Biochemist: The target is a JAB domain-containing protein: MEDMNNHALRDYPLEACGVILKDFTYEPCKNLSNYPKETFILDPAVFIKYDEQIWGIFHSHPGSDQPIPSQDDKVSAAFQEYKFLVGFNMKFFIYWMDEKVDALKFEPFEERHCIVNN

The starting design is an 82-residue minibinder: SEEFDIEDFDPEDIMIYIAFKQVYKAIKKAVRRLFEESDEGEYTSEAIRDLRKIYRRIKRIFIRIMRRRLRERREERERERR

Computed backbone of the complex, before any changes:
């Protein structure tokens, strides 16, 4: 979590983004959005490079005291295979589509969420 | 895995990526509409499950095509340096 938090603070007030690999290391990425204070777009090369090694996707909500996922964040997660983290200042939320119940889950991020399904 | 940069994309690679982005946008729009039609905003349906499957398959194909194209171009450059 420190690497993601440091990236979010470094890029403030822009949205920081990156990928979390299945070994739970963080790879910071450039935000390619034309509106980086409000949105993020990951470099497609990161998905080509890491492919199935990607466990999750992180982005920041700069300056937020409660960095909960927006409705747009939830819609994007609903059809993708990743865990999604959103955070700022060491406060993190995780959201993902739970295929067992076909429902989007959203809750504060905890170390128990760091599970690689095979 | 091999190291790839977006700067290595030729114009055809960019067109393939643009096409994939349209698929992403279309599926996202469909999922958003299904969420908005749900009374609870957490509508889970076979439609969303099927859209997830469609997107996952198309994304896998896109990645495999891009990895193959970038690898072939790197190998061609290496042959020309000899």
């Amino acid at each position: 979590m420190e690497d993601m938090n440091n990236h979010a603070l470094r890029d403030y007030p822009l949205e920081a983004c990156g990928v979390i690999l299945k070994d739970f290391t963080y790879e910071p990425c450039k935000n390619l959005s034309n509106y980086p204070k409000e949105t993020f777009i990951l470099d497609p090369a990161v998905f080509i490079k890491y492919d199935e090694q990607i466990w999750g996707i992180f982005h920041s909500h700069p300056g937020s005291d409660q960095p909960i996922p927006s409705q747009d964040d939830k819609v994007s997660a609903a059809f993708q295979e990743y865990k999604f983290l959103v955070g700022f200042n060491m406060k993190f939320f995780i959201y993902w589509m739970d295929e067992k119940v076909d429902a989007l889950k959203f809750e504060p991020f905890e170390e128990r969420h760091c599970i690689v399904n095979n | 895995s091999e190291e790839f940069d977006i700067e290595d994309f030729d114009p055809e690679d960019i067109m393939i990526y643009i096409a994939f982005k349209q698929v992403y946008k279309a599926i996202k729009k469909a999922v958003r509409r299904l969420f908005e039609e749900s009374d609870e905003g957490e509508y889970t349906s076979e439609a969303i499950r099927d859209l997830r499957k469609i997107y996952r398959r198309i994304k896998r194909i896109f990645i495999r095509i891009m990895r193959r194209r970038l690898r072939e171009r790197r190998e061609e450059r290496e042959r020309e340096r000899r």

How does it sit?

Structural biologist: Two helices do most of the gripping. Binder Tyr24, Ile27, Val31 and Tyr55 gather around target Phe79, while lysines and arginines pair with target Asp72, Glu81 and Glu99. The binder's N-terminal loop lies against target Pro44 and Ile48. All structures and outcomes here are computed, with no measurement behind them.

Biochemist: What does I6D/F9M/K59P do to the binder?

Structural biologist: Computed binding goes down sharply, leaving no reliable pose. Ile6 and Phe9 originally cover target Asp43, Pro44 and Ile48, and Lys59 pairs with target Glu81. Proline may disrupt helix 2, and the new aspartate may repel target Asp43.

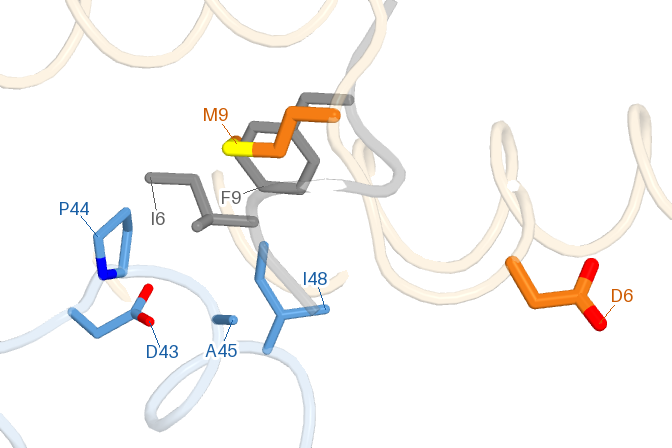
I6D/F9M overlaid on the earlier pose, with old side chains gray, new ones orange, and target Asp43, Pro44, Ala45 and Ile48 blue. Throughout, dashed lines are the polar contacts of just the one model drawn; the text follows the consensus of the predictions, so the two can differ.

Biochemist: And I6Y/R49N/M66W?

Structural biologist: It ranks worse than the start. Position 6 shifts from target Asp43 and Pro44 to Ala45, Asn49 loses a glancing contact, and Trp66 stays on target Ile48. Hydrogen bonds to the target backbone disappear elsewhere, perhaps because the larger rings alter the fit.

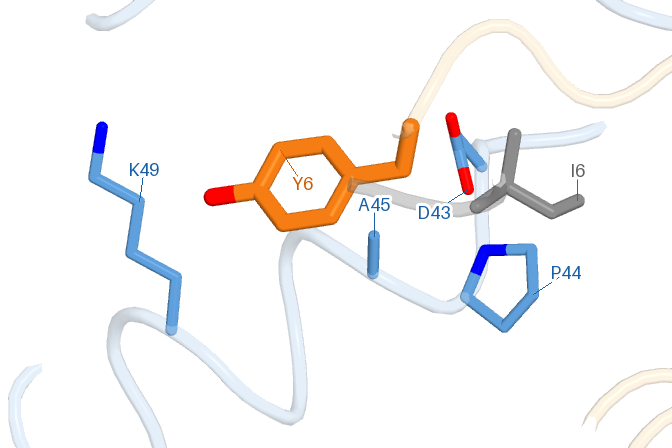
I6Y beside target Asp43, Pro44, Ala45 and Lys49.

Biochemist: What about I6P/Y24F/K28G/R67K?

Structural biologist: This is predicted to be strongly deleterious. Pro6 meets target Ala45, Phe24 only grazes target Phe79, and Lys67 trades backbone hydrogen bonds for a salt bridge with target Asp51. I suspect Gly28 most, since it gives up lysine's bonds to target Asp72 and Ser76 and most of its packing.

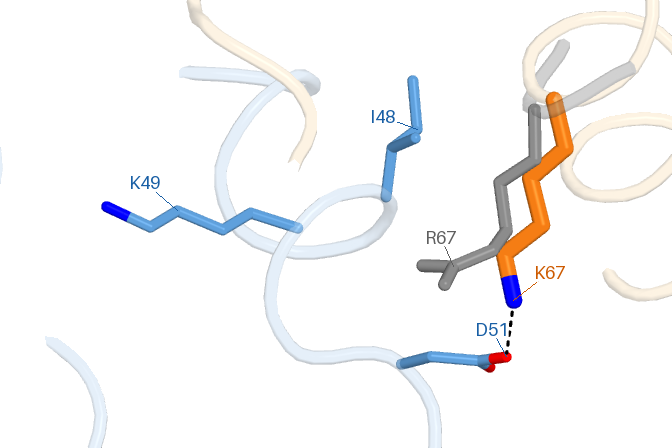
R67K beside target Ile48, Lys49 and Asp51.

Biochemist: How does F4M/K59V/R60N fare?

Structural biologist: It ranks about level with the start. Position 4 leaves target Ile48, and salt bridges to target Glu81 and Glu52 vanish. A new one between binder Arg67 and target Asp51 may compensate.

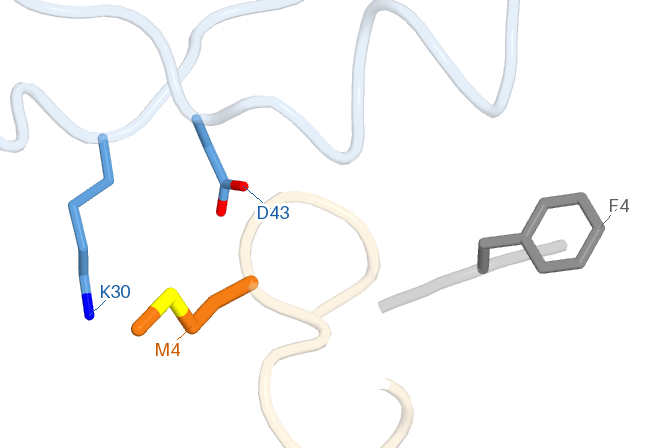
F4M near target Lys30 and Asp43, with the old binder overlaid on the new pose.

Biochemist: And D5T/D10T/R73T?

Structural biologist: The prediction is neutral. Position 5 brushes target Ala45 either way, and the others have no lasting contact, so these charges seem to matter little.

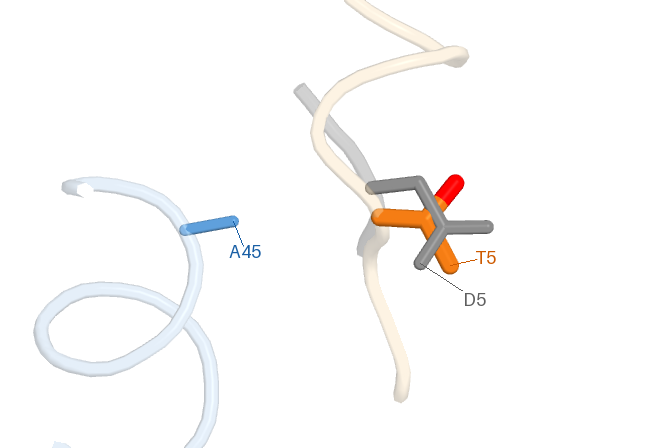
D5T beside target Ala45.

Biochemist: What happens with D13Q/F35M/S45K?

Structural biologist: Computed binding goes up, and this variant becomes the current lead. Met35 preserves the packing on target Lys74, Val75 and Ala78, Lys45 brings positive charge near target Asp102, and Gln13 stays off the interface. Binder Tyr17, Lys21 and Arg67 gain interactions while Thr44 loses its hold. No single mutation can take the credit.

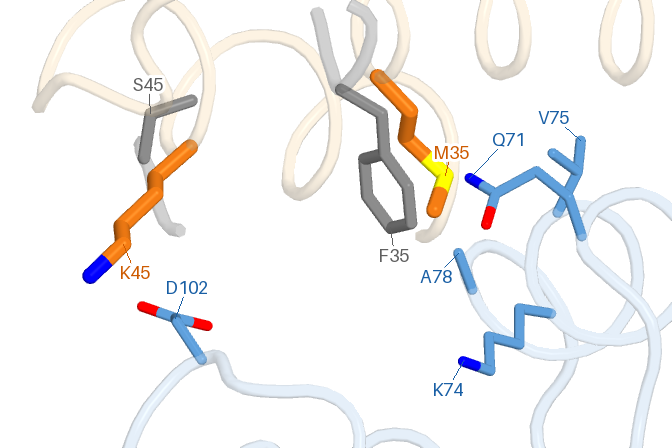
F35M/S45K with target Lys74, Val75, Ala78 and Asp102.

Biochemist: On that background, V31F/R52G/R56L/R60I?

Structural biologist: It ranks far worse, with no dependable pose. In the current lead, Arg52 and Arg56 pair with target Glu99, and Arg56 also with Glu81, while Arg60 has no stable partner. Losing those bridges probably hurts, and Phe31 may crowd target Val75 and Phe79 where valine fits.

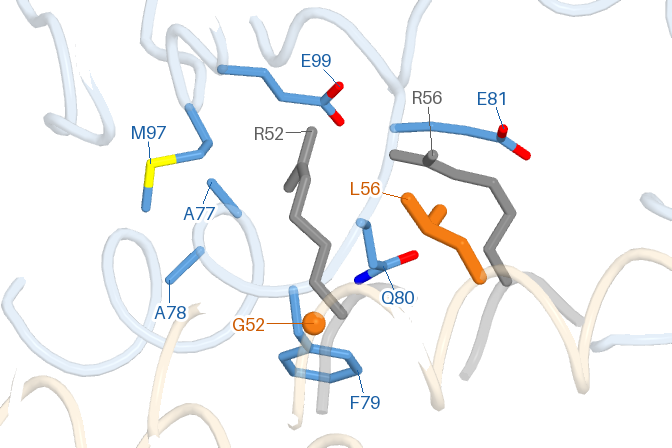
R52G/R56L overlaid on the earlier pose, near target Phe79, Glu81, Met97 and Glu99.

Biochemist: And I6P/M15A/G41S/E76R?

Structural biologist: This ranks better, so all four mutations join the current lead. Pro6 rests on target Ala45, as isoleucine does, and the others lie off the interface. Binder Phe4 gains packing on target Ile48 and Lys49, and binder Phe20 on target Phe47. Proline may steady the loop, though its effect isn't isolated.

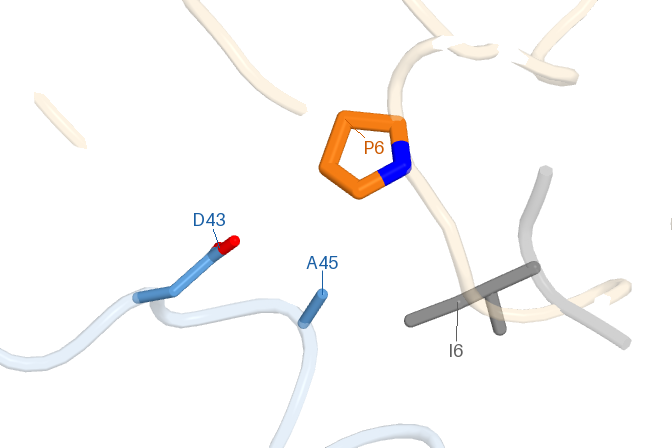
I6P near target Asp43 and Ala45, with the old binder overlaid on the new pose.

Biochemist: What about F20I/K28R/R49L/Y55H?

Structural biologist: Computed binding goes down steeply, and the pose becomes uncertain. All four original residues touch the target: Phe20 at Pro44 and Phe47, Lys28 around Asp72, Arg49 at Asp102, and Tyr55 at Phe79 and Gln80. Reduced aromatic packing could contribute, and arginine may not fit where lysine does.

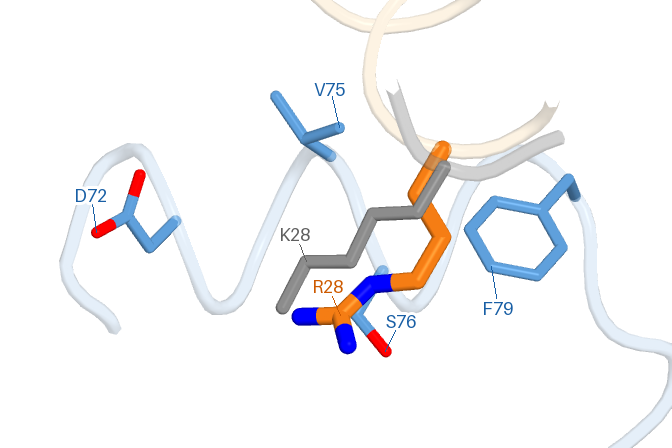
K28R with target Asp72, Val75, Ser76 and Phe79.

Biochemist: How about E2R/I48R/F62V/L70A?

Structural biologist: The ranking hardly moves, so the current lead stays. Val62 gives up packing on target Pro44 and Ile48, suggesting that phenylalanine is dispensable here. The other positions have little or no contact to lose.

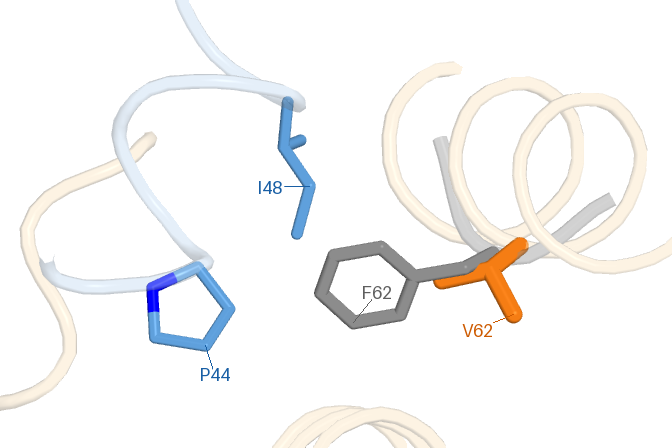
F62V beside target Pro44 and Ile48.

Biochemist: And F4Y/V23A/K25L?

Structural biologist: It is predicted to be neutral. Tyrosine keeps a ring against target Ile48 and Lys49, while positions 23 and 25 make no persistent contact before or after.

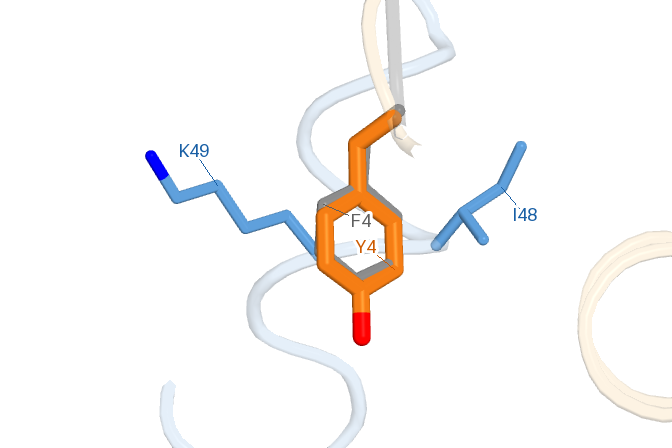
F4Y beside target Ile48 and Lys49.

Biochemist: What does Y24F/K45D/Y55D/K59F do?

Structural biologist: It ranks much worse and yields no trustworthy pose. Aspartates replace Lys45, beside target Asp102, and Tyr55, against target Phe79, plausibly causing repulsion and putting charge on a greasy patch. The phenylalanines also cannot keep the polar bonds to target Ser76, Glu81 and Tyr82.

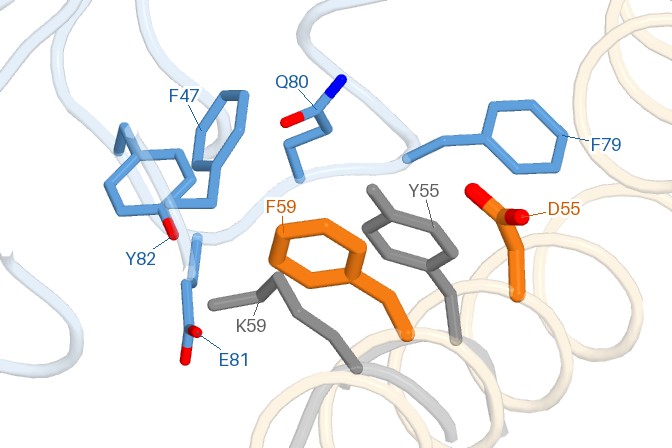
K59F/Y55D with target Phe47, Phe79, Gln80, Glu81 and Tyr82.

Biochemist: And P6L/Y17D/L70A?

Structural biologist: Computed binding goes down. Leu6 leaves target Ala45, Ala70 loses a faint touch, and Asp17 forfeits tyrosine's hydrogen bond to target Asp43 and packing on Pro44. Binder Phe4 and Phe20 lose contacts too, so repulsion from target Asp43 may be loosening this region.

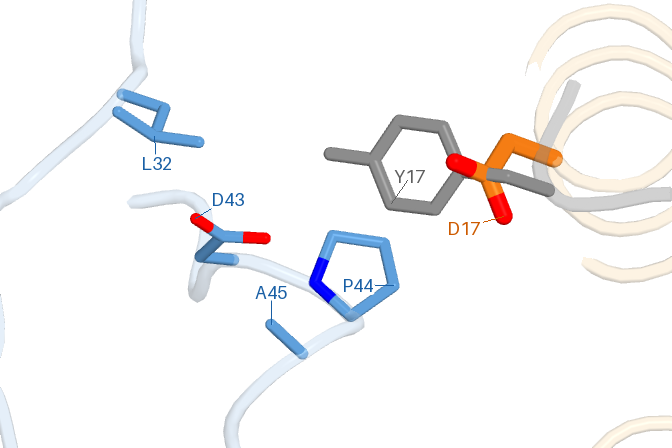
Y17D near target Leu32, Asp43, Pro44 and Ala45.

Biochemist: What about E2Q/K21I/Y24F/R49E?

Structural biologist: Computed binding is essentially unchanged. Ile21 still meets target Pro44, Phe24 still meets target Phe79, and position 2 remains free. The hydrogen bond to target Ser76 and the salt bridge to target Asp102 are lost, apparently at little net cost.

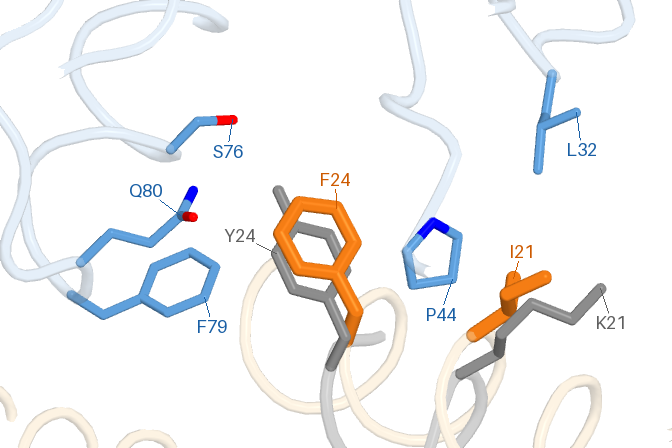
Y24F/K21I with target Pro44, Ser76 and Phe79.

Biochemist: And K21M/Y24Q/Y55M/M66Y?

Structural biologist: That is predicted to be deleterious. The new side chains still reach target Pro44, Phe79 and Ile48, but binder Phe4 and Pro6 lose their packing. Flexible chains may cover target Phe79 less well than rings, or bulky Tyr66 may displace the loop.

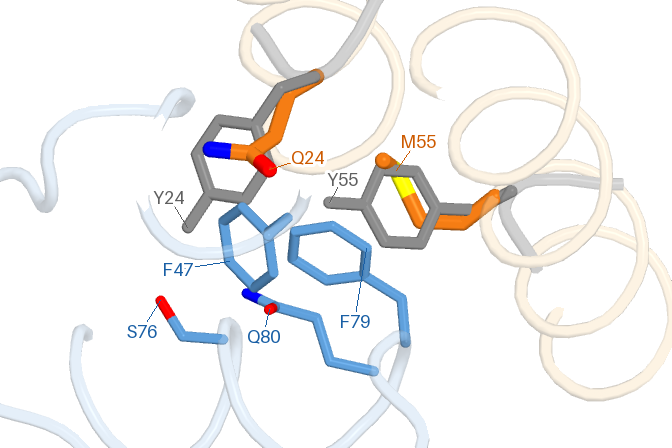
Y24Q/Y55M with target Phe47, Ser76, Phe79 and Gln80.

Biochemist: How does K45R/R52L/K59Y fare?

Structural biologist: It ranks far worse, with no credible pose. Arg52 pairs with target Glu99 and hydrogen-bonds to the backbone of target Ala78 and Gln80, which leucine cannot do. That is a likely cause, although replacing the lysines beside target Asp102 and Glu81 may contribute.

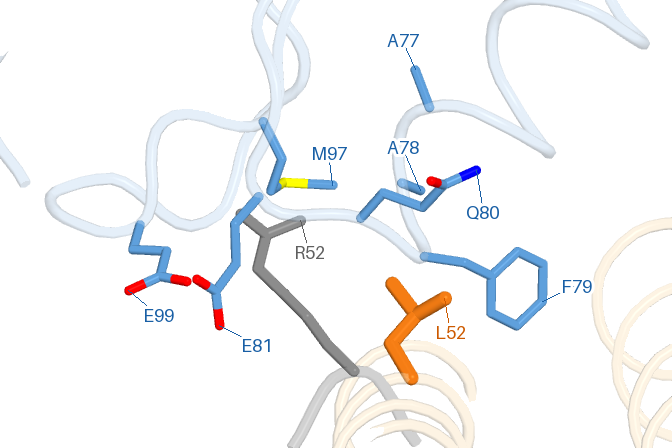
R52L with target Ala78, Phe79, Gln80, Met97 and Glu99.

Biochemist: Which design comes out best overall?

Structural biologist: The current lead, combining D13Q/F35M/S45K with I6P/M15A/G41S/E76R. It ranks better than the start and has a confidently predicted interface. Its sequence is: SEEFDPEDFDPEQIAIYIAFKQVYKAIKKAVRRLMEESDESEYTKEAIRDLRKIYRRIKRIFIRIMRRRLRERRERRERERR

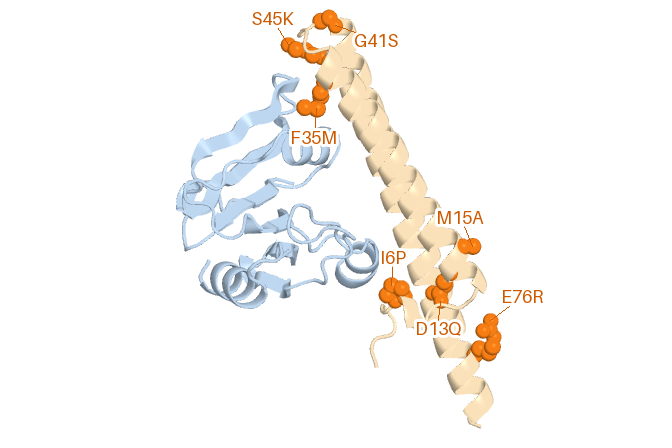
The final complex, with the target pale blue, the binder pale orange and side chains that differ from the start as orange spheres.

Biochemist: So what does this target want from a binder?

Structural biologist: The predictions favor two nonpolar contact patches bordered by positive charge, though grouped mutations leave individual roles inferred. Target Val75 and Phe79 suit aromatic rings at binder positions 24 and 55, alongside Ile27, Val31 and Met35. The target stretch from Asp43 to Lys49 suits a ring at binder position 4, plus Pro6, Tyr17, Phe20 and Met66. Around these, binder Lys28 and Arg32 pair with target Asp72, Arg52 with target Glu99, Arg56 with target Glu81, and Arg67 with target Asp51.

The binder's Phe62 ring, Tyr24 hydroxyl and Arg49 salt bridge look optional. The predictions argue against stripping out binder Lys28 or Arg52, placing acids at positions 6, 17, 45 or 55, and putting proline within helix 2.